Mutations in a nanobody directed at a bacterial ASCH domain-containing protein

Target, a bacterial ASCH domain-containing protein: MLIARATLDRIADDTVTLAFRRWKRCAVRSGGTVRTAVGVLRLGAVESVEPARITEAEAIAAGYADATALRTELARREGGTYRIELGLDGPDPRIALRARPARGTELGELTAALARLDRASRSGAWTSRTLRAIRDRPGVRAGELAATEHRPLPAFKAGVRKLKDLGLTESLEVGYRLSPRGTAFLRSRAGSPVPGGSPQPGDA

Starting nanobody: QVQLVESGGALVQPGGSLRLSCAASGFTYPIRSMRWYRQAPGKEREWVAGMNLRFGRTSYEDSVKGRFTISRDDARNTVYLQMNSLKPEDTAVYYCNVWSRTGYWGQGTQVTVSS

The site on the target combined strand residues (including Leu18, Arg42, Gly44, Arg83 and Glu85 to Leu88), a helical patch (Ala57, Glu58 and Ala61), and loops bearing Asp14, Thr17 and Asp89 to Pro91. The nanobody approached it with all three CDR loops and with framework residues Tyr37, Trp47 and Trp105. Residues are numbered sequentially along each chain, not by an antibody scheme.

All structures and effects reported here were computed, and none was measured. Each candidate carried two nanobody mutations and was compared with the reference, the best design up to that point, initially the starting sequence.

The Ser59Leu/Gly103Ile candidate was predicted to associate much less readily than the reference. Ser59 in CDR2 had rested against target Gly44, and Gly103 in CDR3 had grazed target Ile95. The candidate could not be placed reliably on the target. Both mutations added bulk, and leucine may have been too large for the close approach to Gly44.

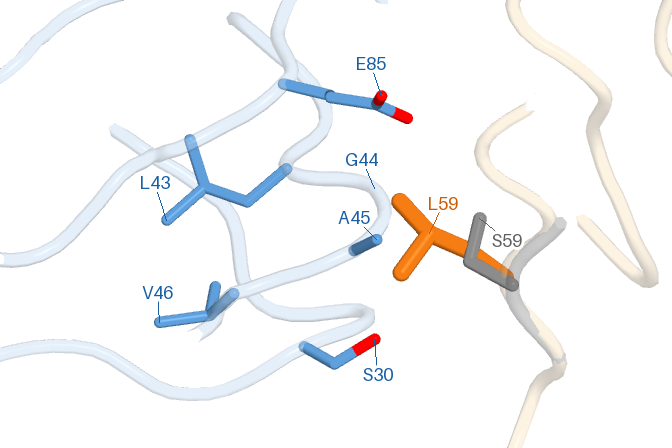
Ser59Leu laid onto the earlier pose near target Gly44 and Ala45, with the old side chain gray, the new one orange and target residues blue. The close-ups each come from a single predicted structure, whose polar contacts are dashed; the text goes by what most predictions agree on, which may be fewer bonds.

Introducing Arg32Leu and Ser100Val gave looser predicted binding. Arg32 in CDR1 had contacted target Asp14 and formed a salt bridge with Glu173, whereas uncharged Leu32 only brushed Asp14 and Thr17. Val100 in CDR3 remained as marginal as the serine. The pose shifted, adding contacts for nanobody Tyr37 but removing some for Trp47 and Arg57. Losing a positive charge beside acidic residues plausibly contributed.

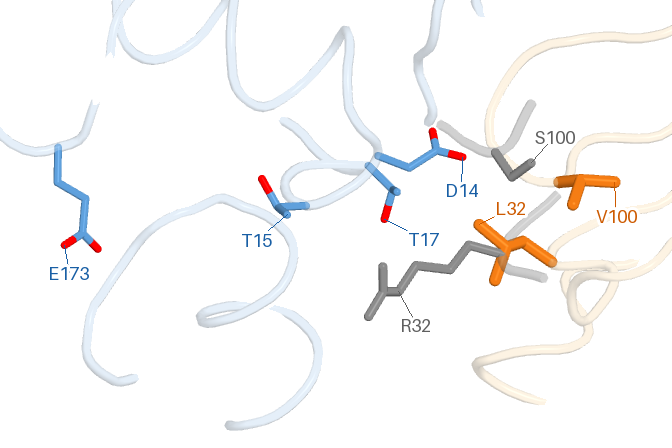
Arg32Leu and Ser100Val with target Asp14, Thr17 and Glu173.

The Arg101Ala/Thr102Ile candidate showed far poorer binding in the prediction, with no dependable pose. Both CDR3 residues had been peripheral, Arg101 skimming target Asp13, Ile95 and Glu173, and Thr102 skimming Ile95. Such faint contacts did not explain so large a decline.

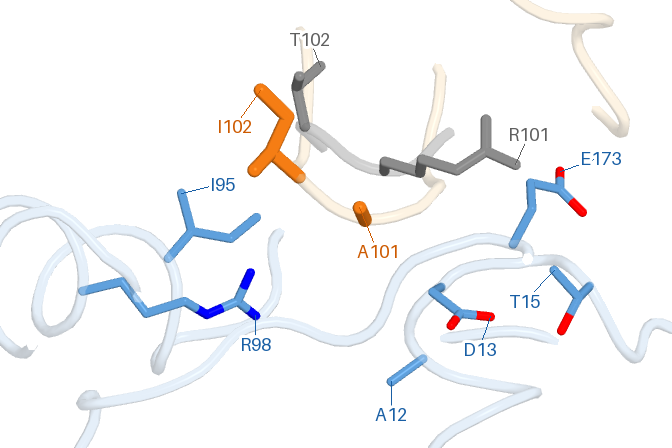
Arg101Ala and Thr102Ile laid onto the earlier pose near target Asp13, Ile95 and Glu173.

The expected effect of Phe55Trp with Arg101Asn was much weaker binding. Phe55 in CDR2 had lain against target Leu18, Ala57, Glu58 and Ala61, a largely nonpolar patch suited to a phenyl ring. The candidate's placement was uncertain. The larger indole may have fitted poorly, although the peripheral Arg101 was lost as well.

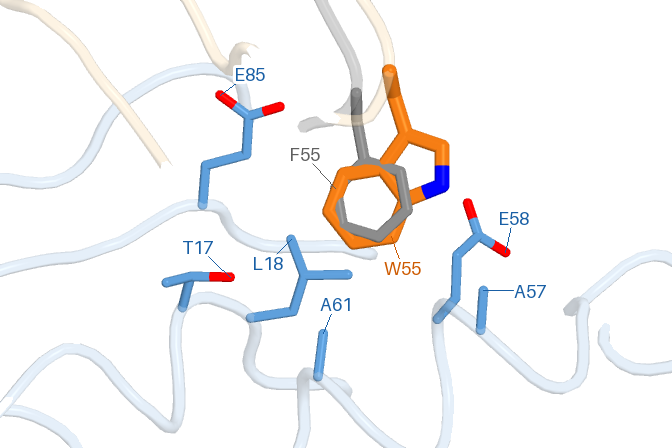
Phe55Trp with target Leu18, Ala57, Glu58 and Ala61.

With Asn52Arg and Arg57Ser, predicted affinity fell sharply, and no clear binding geometry emerged. In CDR2, Asn52 had contacted target Glu85. Arg57 had formed salt bridges with target Glu58 and Glu85 and lain against Ala45 and the like-charged Arg83. Serine probably left this surface uncovered, while arginine may have been too long for position 52.

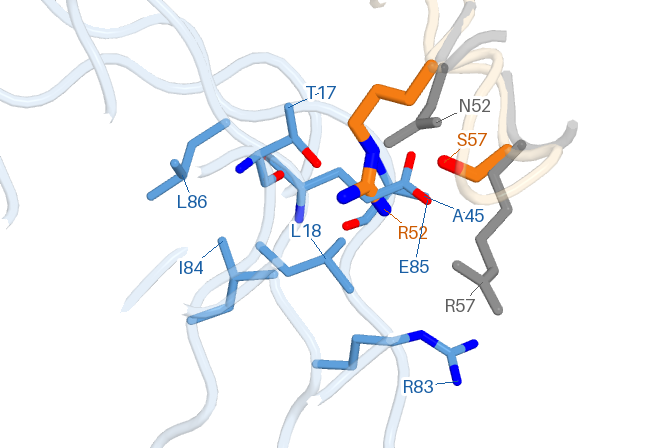
Asn52Arg and Arg57Ser laid onto the earlier pose near target Ala45, Arg83 and Glu85.

The Arg57Asp/Trp99Arg candidate was modelled as associating far less readily than the reference, and its pose was unresolved. Aspartate reversed the charge that had paired with target Glu58 and Glu85, inviting repulsion. In CDR3, arginine replaced a broad ring that had covered target Asp14, Leu88 and Gly90. Either change could have been costly.

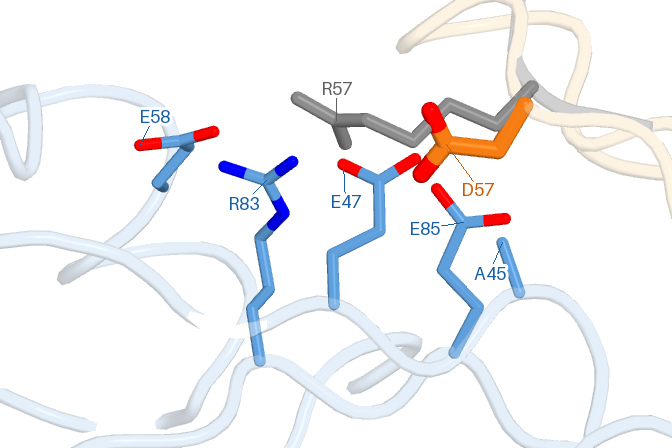
Arg57Asp laid onto the earlier pose near target Glu58, Arg83 and Glu85.

Introducing Asn52Lys and Arg57Tyr loosened predicted binding greatly and left no trustworthy complex. Tyrosine could not retain the salt bridges of Arg57, and lysine did not compensate, despite replacing a residue next to target Glu85. A complementary charge may be of little use where its side chain does not fit.

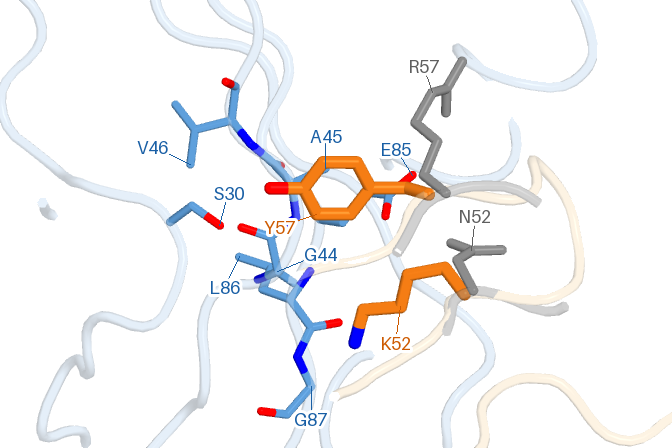
Asn52Lys and Arg57Tyr laid onto the earlier pose near target Ala45 and Glu85.

The Arg32Gln/Trp99Asn candidate showed much poorer computed binding, without a settled pose. Neutral amides replaced both the charge that had paired with target Glu173 and the ring that had covered Leu88 and Gly90. The loss of electrostatic attraction, buried surface or both was a likely cause.

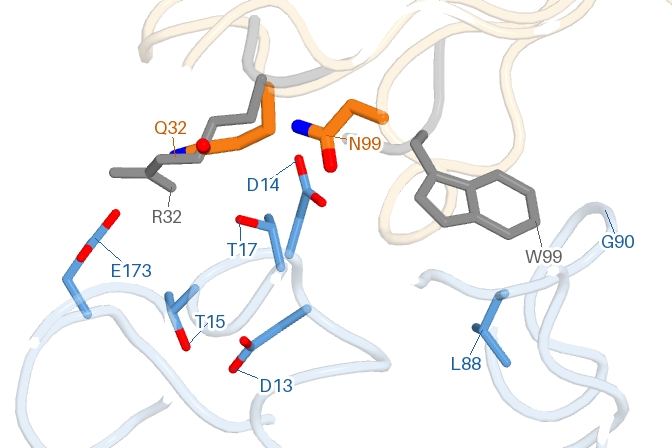
Arg32Gln and Trp99Asn laid onto the earlier pose near target Asp14, Leu88, Gly90 and Glu173.

The likely effect of Phe55Leu with Gly103Lys was a large weakening of predicted binding. The candidate's orientation remained in doubt. Leucine kept position 55 hydrophobic but offered less surface to target Leu18 and the helical patch. Lysine put a long, charged chain near target Ile95 and removed a flexible glycine, so the phenylalanine's contribution could not be isolated.

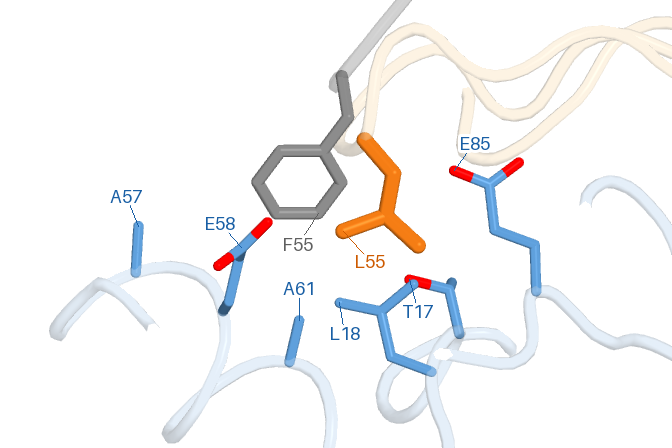
Phe55Leu laid onto the earlier pose near target Leu18, Ala57, Glu58 and Ala61.

With Ser33Arg and Arg57Ile, predicted affinity rose. Ser33 in CDR1 had hardly reached target Asp14, whereas Arg33 formed a salt bridge with it and lay against Gly87. Ile57 gave up the arginine's salt bridges but kept contact with target Arg83, now without like-charge repulsion. The pose shifted, and nanobody Arg35 gained a hydrogen bond to the target's Gly87 backbone.

Serine, aspartate and tyrosine had also removed the positive charge at position 57, so relief of repulsion alone was an unlikely explanation. The shape of isoleucine, the new Arg33 or both may have mattered. Both mutations were carried into the new reference.

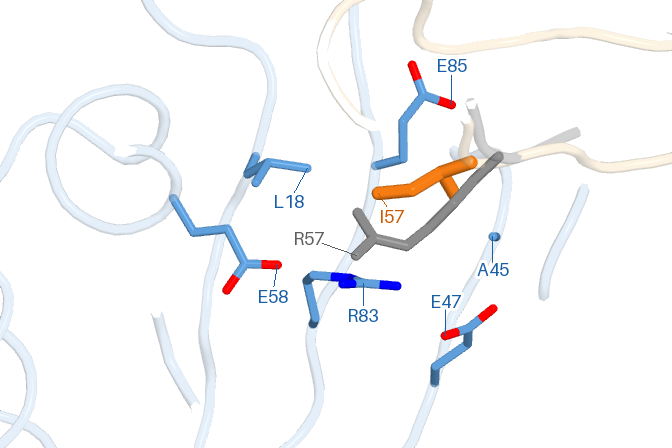
Arg57Ile with target Ala45, Glu58, Arg83 and Glu85.

The Arg35Val/Thr102Gly candidate was predicted to associate more readily than this reference. Arg35 in CDR1 had hydrogen-bonded to the backbone of target Arg42, Gly87 and Leu88 and pressed against Arg42, while Val35 made no persistent contact. Thr102 had been clear of the target, and Gly102 just reached Ile95. As the pose shifted, nanobody Arg33 exchanged its Asp14 salt bridge for one with target Glu85 and bonded to the Leu86 backbone. Trp99 gained a hydrogen bond to the target's Leu88 backbone, while Trp105 left Gly90 and Pro91.

Removing a bulky positive residue beside target Arg42 may have let its neighbors settle against the strand, and glycine may have eased the CDR3 turn. This candidate became the reference, retaining all four mutations.

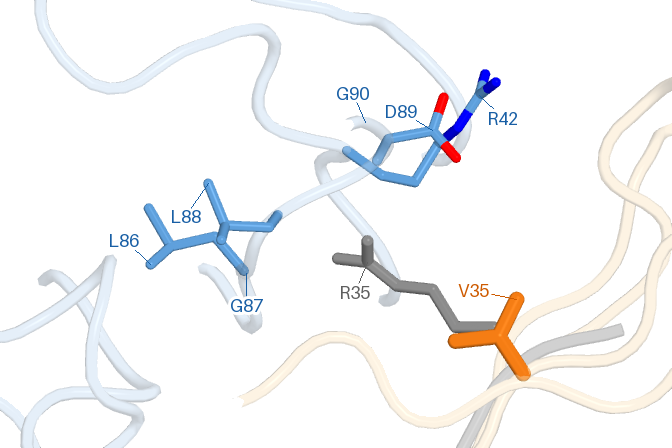
Arg35Val with target Arg42, Gly87 and Leu88.

Introducing Asn52Ala and Arg101His gave far looser predicted binding. Ala52 still touched target Glu85 but could not make the hydrogen bond to Thr17 that Asn52 formed in this reference. His101 lost the arginine's faint contacts with target Ala12 and Ile95. Nanobody Arg33 also left Thr17, and Trp99 lost its bond to Leu88, suggesting that these interactions depended on one another.

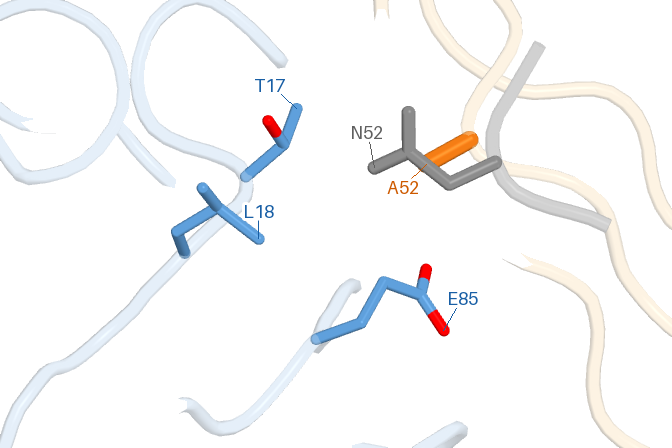
Asn52Ala with target Thr17, Leu18 and Glu85.

The Asn52Lys/Trp99Val candidate showed much poorer modelled binding and could not be positioned with confidence. Trp99 had spanned target Leu88 to Pro91, a stretch that valine was probably too small to cover. Lysine also replaced the short amide that had bonded to target Thr17.

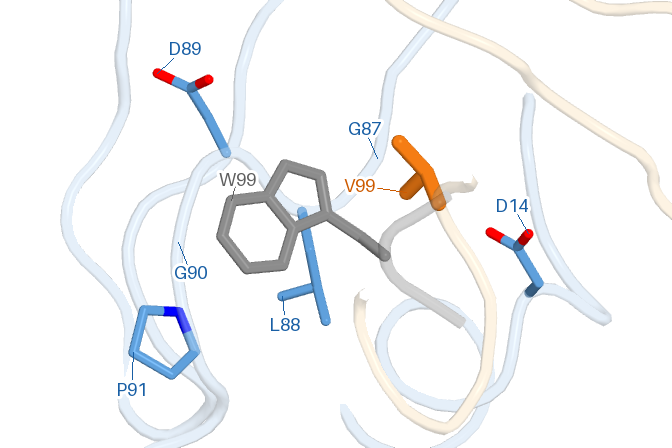
Trp99Val laid onto the earlier pose near target Leu88, Asp89, Gly90 and Pro91.

The expected effect of Arg33Tyr with Gly102Leu was far weaker binding, with no credible pose. Arg33 had lain along target Thr17, Leu86 and Gly87, pairing with Glu85 and bonding to the Leu86 backbone. A neutral, rigid tyrosine was unlikely to reproduce this arrangement. Leucine at position 102 may also have constrained CDR3.

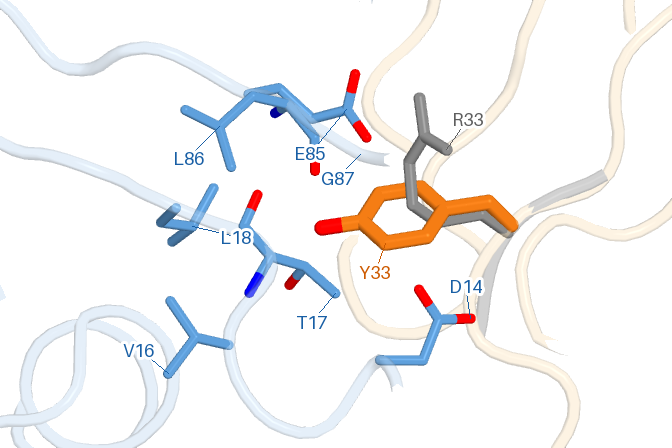
Arg33Tyr laid onto the earlier pose near target Thr17, Glu85, Leu86 and Gly87.

With Ser100Asn and Gly102Leu, predicted affinity dropped steeply. Ser100 had rested against target Asp14, but Asn100 only skimmed Asp89 to Pro91, and Leu102 made no lasting contact. In the shifted pose, nanobody Trp99 met target Arg42 and Glu85, while Arg33 abandoned Glu85, Leu86 and Gly87 for Asp14. Larger CDR3 side chains appeared to have displaced the nanobody from its earlier seat on the strand.

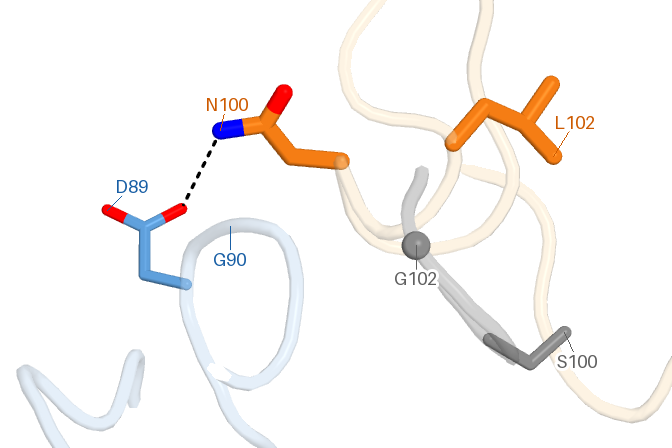
Ser100Asn and Gly102Leu near target Asp89 and Gly90, with the old binder laid onto the new pose.

The Arg54Tyr/Phe55Pro candidate was computed to associate less readily than the reference. Position 54 in CDR2 stayed marginal, with tyrosine brushing target Thr17 and Ala61. Pro55 kept contact with target Leu18 and Ala61 but no longer reached Ala57 or Glu58. Nanobody Arg33 moved its backbone hydrogen bond from target Leu86 to Leu88, and Asn52 and Ile57 gained contacts with Thr17 and Leu18, respectively. These gains apparently did not offset the reduced coverage of the helix and strand.

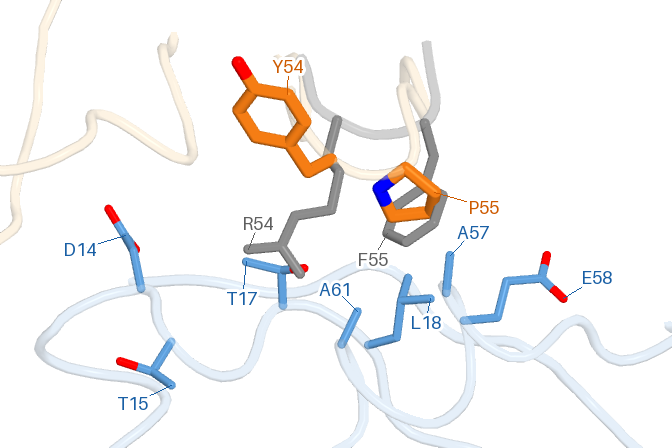
Arg54Tyr and Phe55Pro with target Thr17, Leu18, Ala57, Glu58 and Ala61.

Introducing Arg33Leu and Arg101Ser produced much looser predicted binding and an indeterminate pose. Leucine could supply neither the salt bridge to target Glu85 nor a side-chain hydrogen bond to Leu86. However, every candidate that replaced Arg101 had also fared very poorly, so the decline could not be assigned to position 33 alone.

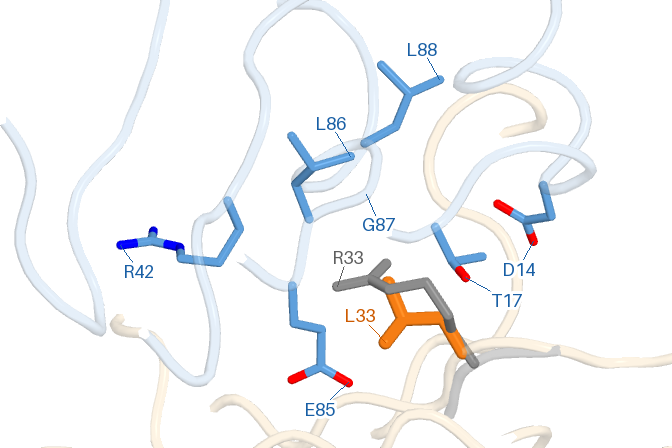
Arg33Leu laid onto the earlier pose near target Thr17, Glu85, Leu86 and Gly87.

The Asn52Ser/Ile57Thr candidate showed far poorer predicted binding. Asn52 and Ile57 had together engaged target Thr17, Arg83 and Glu85. The nanobody now adopted a different pose, in which Thr57 hydrogen-bonded to target Asp89 and Ser52 made only glancing contact with it. The smaller polar pair probably could not hold CDR2 in its former position.

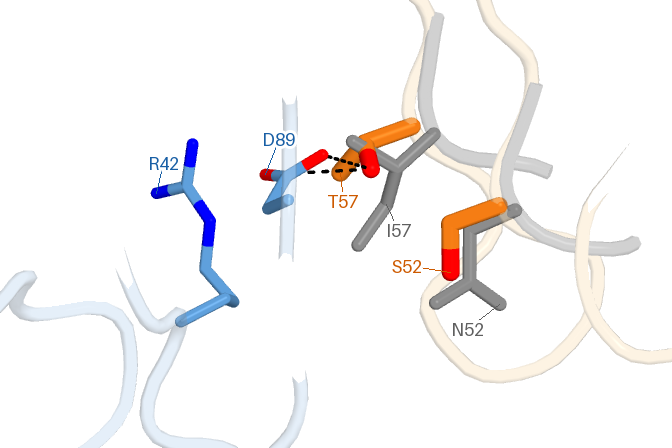
Asn52Ser and Ile57Thr near target Arg42 and Asp89, with the old binder laid onto the new pose.

The best design overall carried Ser33Arg, Arg35Val, Arg57Ile and Thr102Gly. It was predicted to bind far better than the starting nanobody, and its interface was modelled with confidence.

Final nanobody: QVQLVESGGALVQPGGSLRLSCAASGFTYPIRRMVWYRQAPGKEREWVAGMNLRFGITSYEDSVKGRFTISRDDARNTVYLQMNSLKPEDTAVYYCNVWSRGGYWGQGTQVTVSS

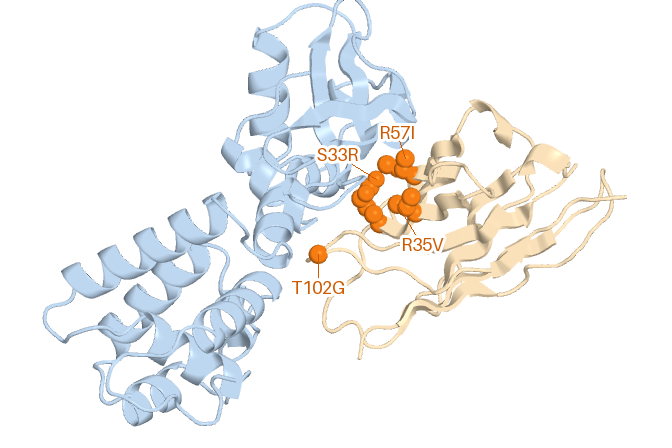
The whole final complex, with the target pale blue, the nanobody pale orange and side chains that differ from the start shown as orange spheres.

For this target, the predictions favored a binder seated along the Glu85 to Leu88 strand, with an aromatic side chain on either flank. Arginine at nanobody position 33 supplied both a charge for target Glu85 and a donor for the Leu86 backbone. Phe55 covered target Leu18 and the helical patch, and Trp99 covered Leu88 to Pro91. A short amide at position 52 suited target Thr17, and a branched hydrophobic residue at 57 suited the surface of Arg83 and Glu85. In support, nanobody Tyr37 bonded to target Asp89, Trp47 met Gly31 and Arg42, and Arg32 lay against Asp14.

The predictions also favored compact residues at nanobody positions 35, 59, 100, 102 and 103, and keeping Arg101, although its contacts did not reveal why. They disfavored replacing Arg33, Phe55 or Trp99, lengthening or shortening Asn52, placing small polar or acidic residues at 57, and adding bulk at positions 100, 102 and 103. Because mutations were always paired, these preferences remain inferences about combinations, with no single substitution tested alone.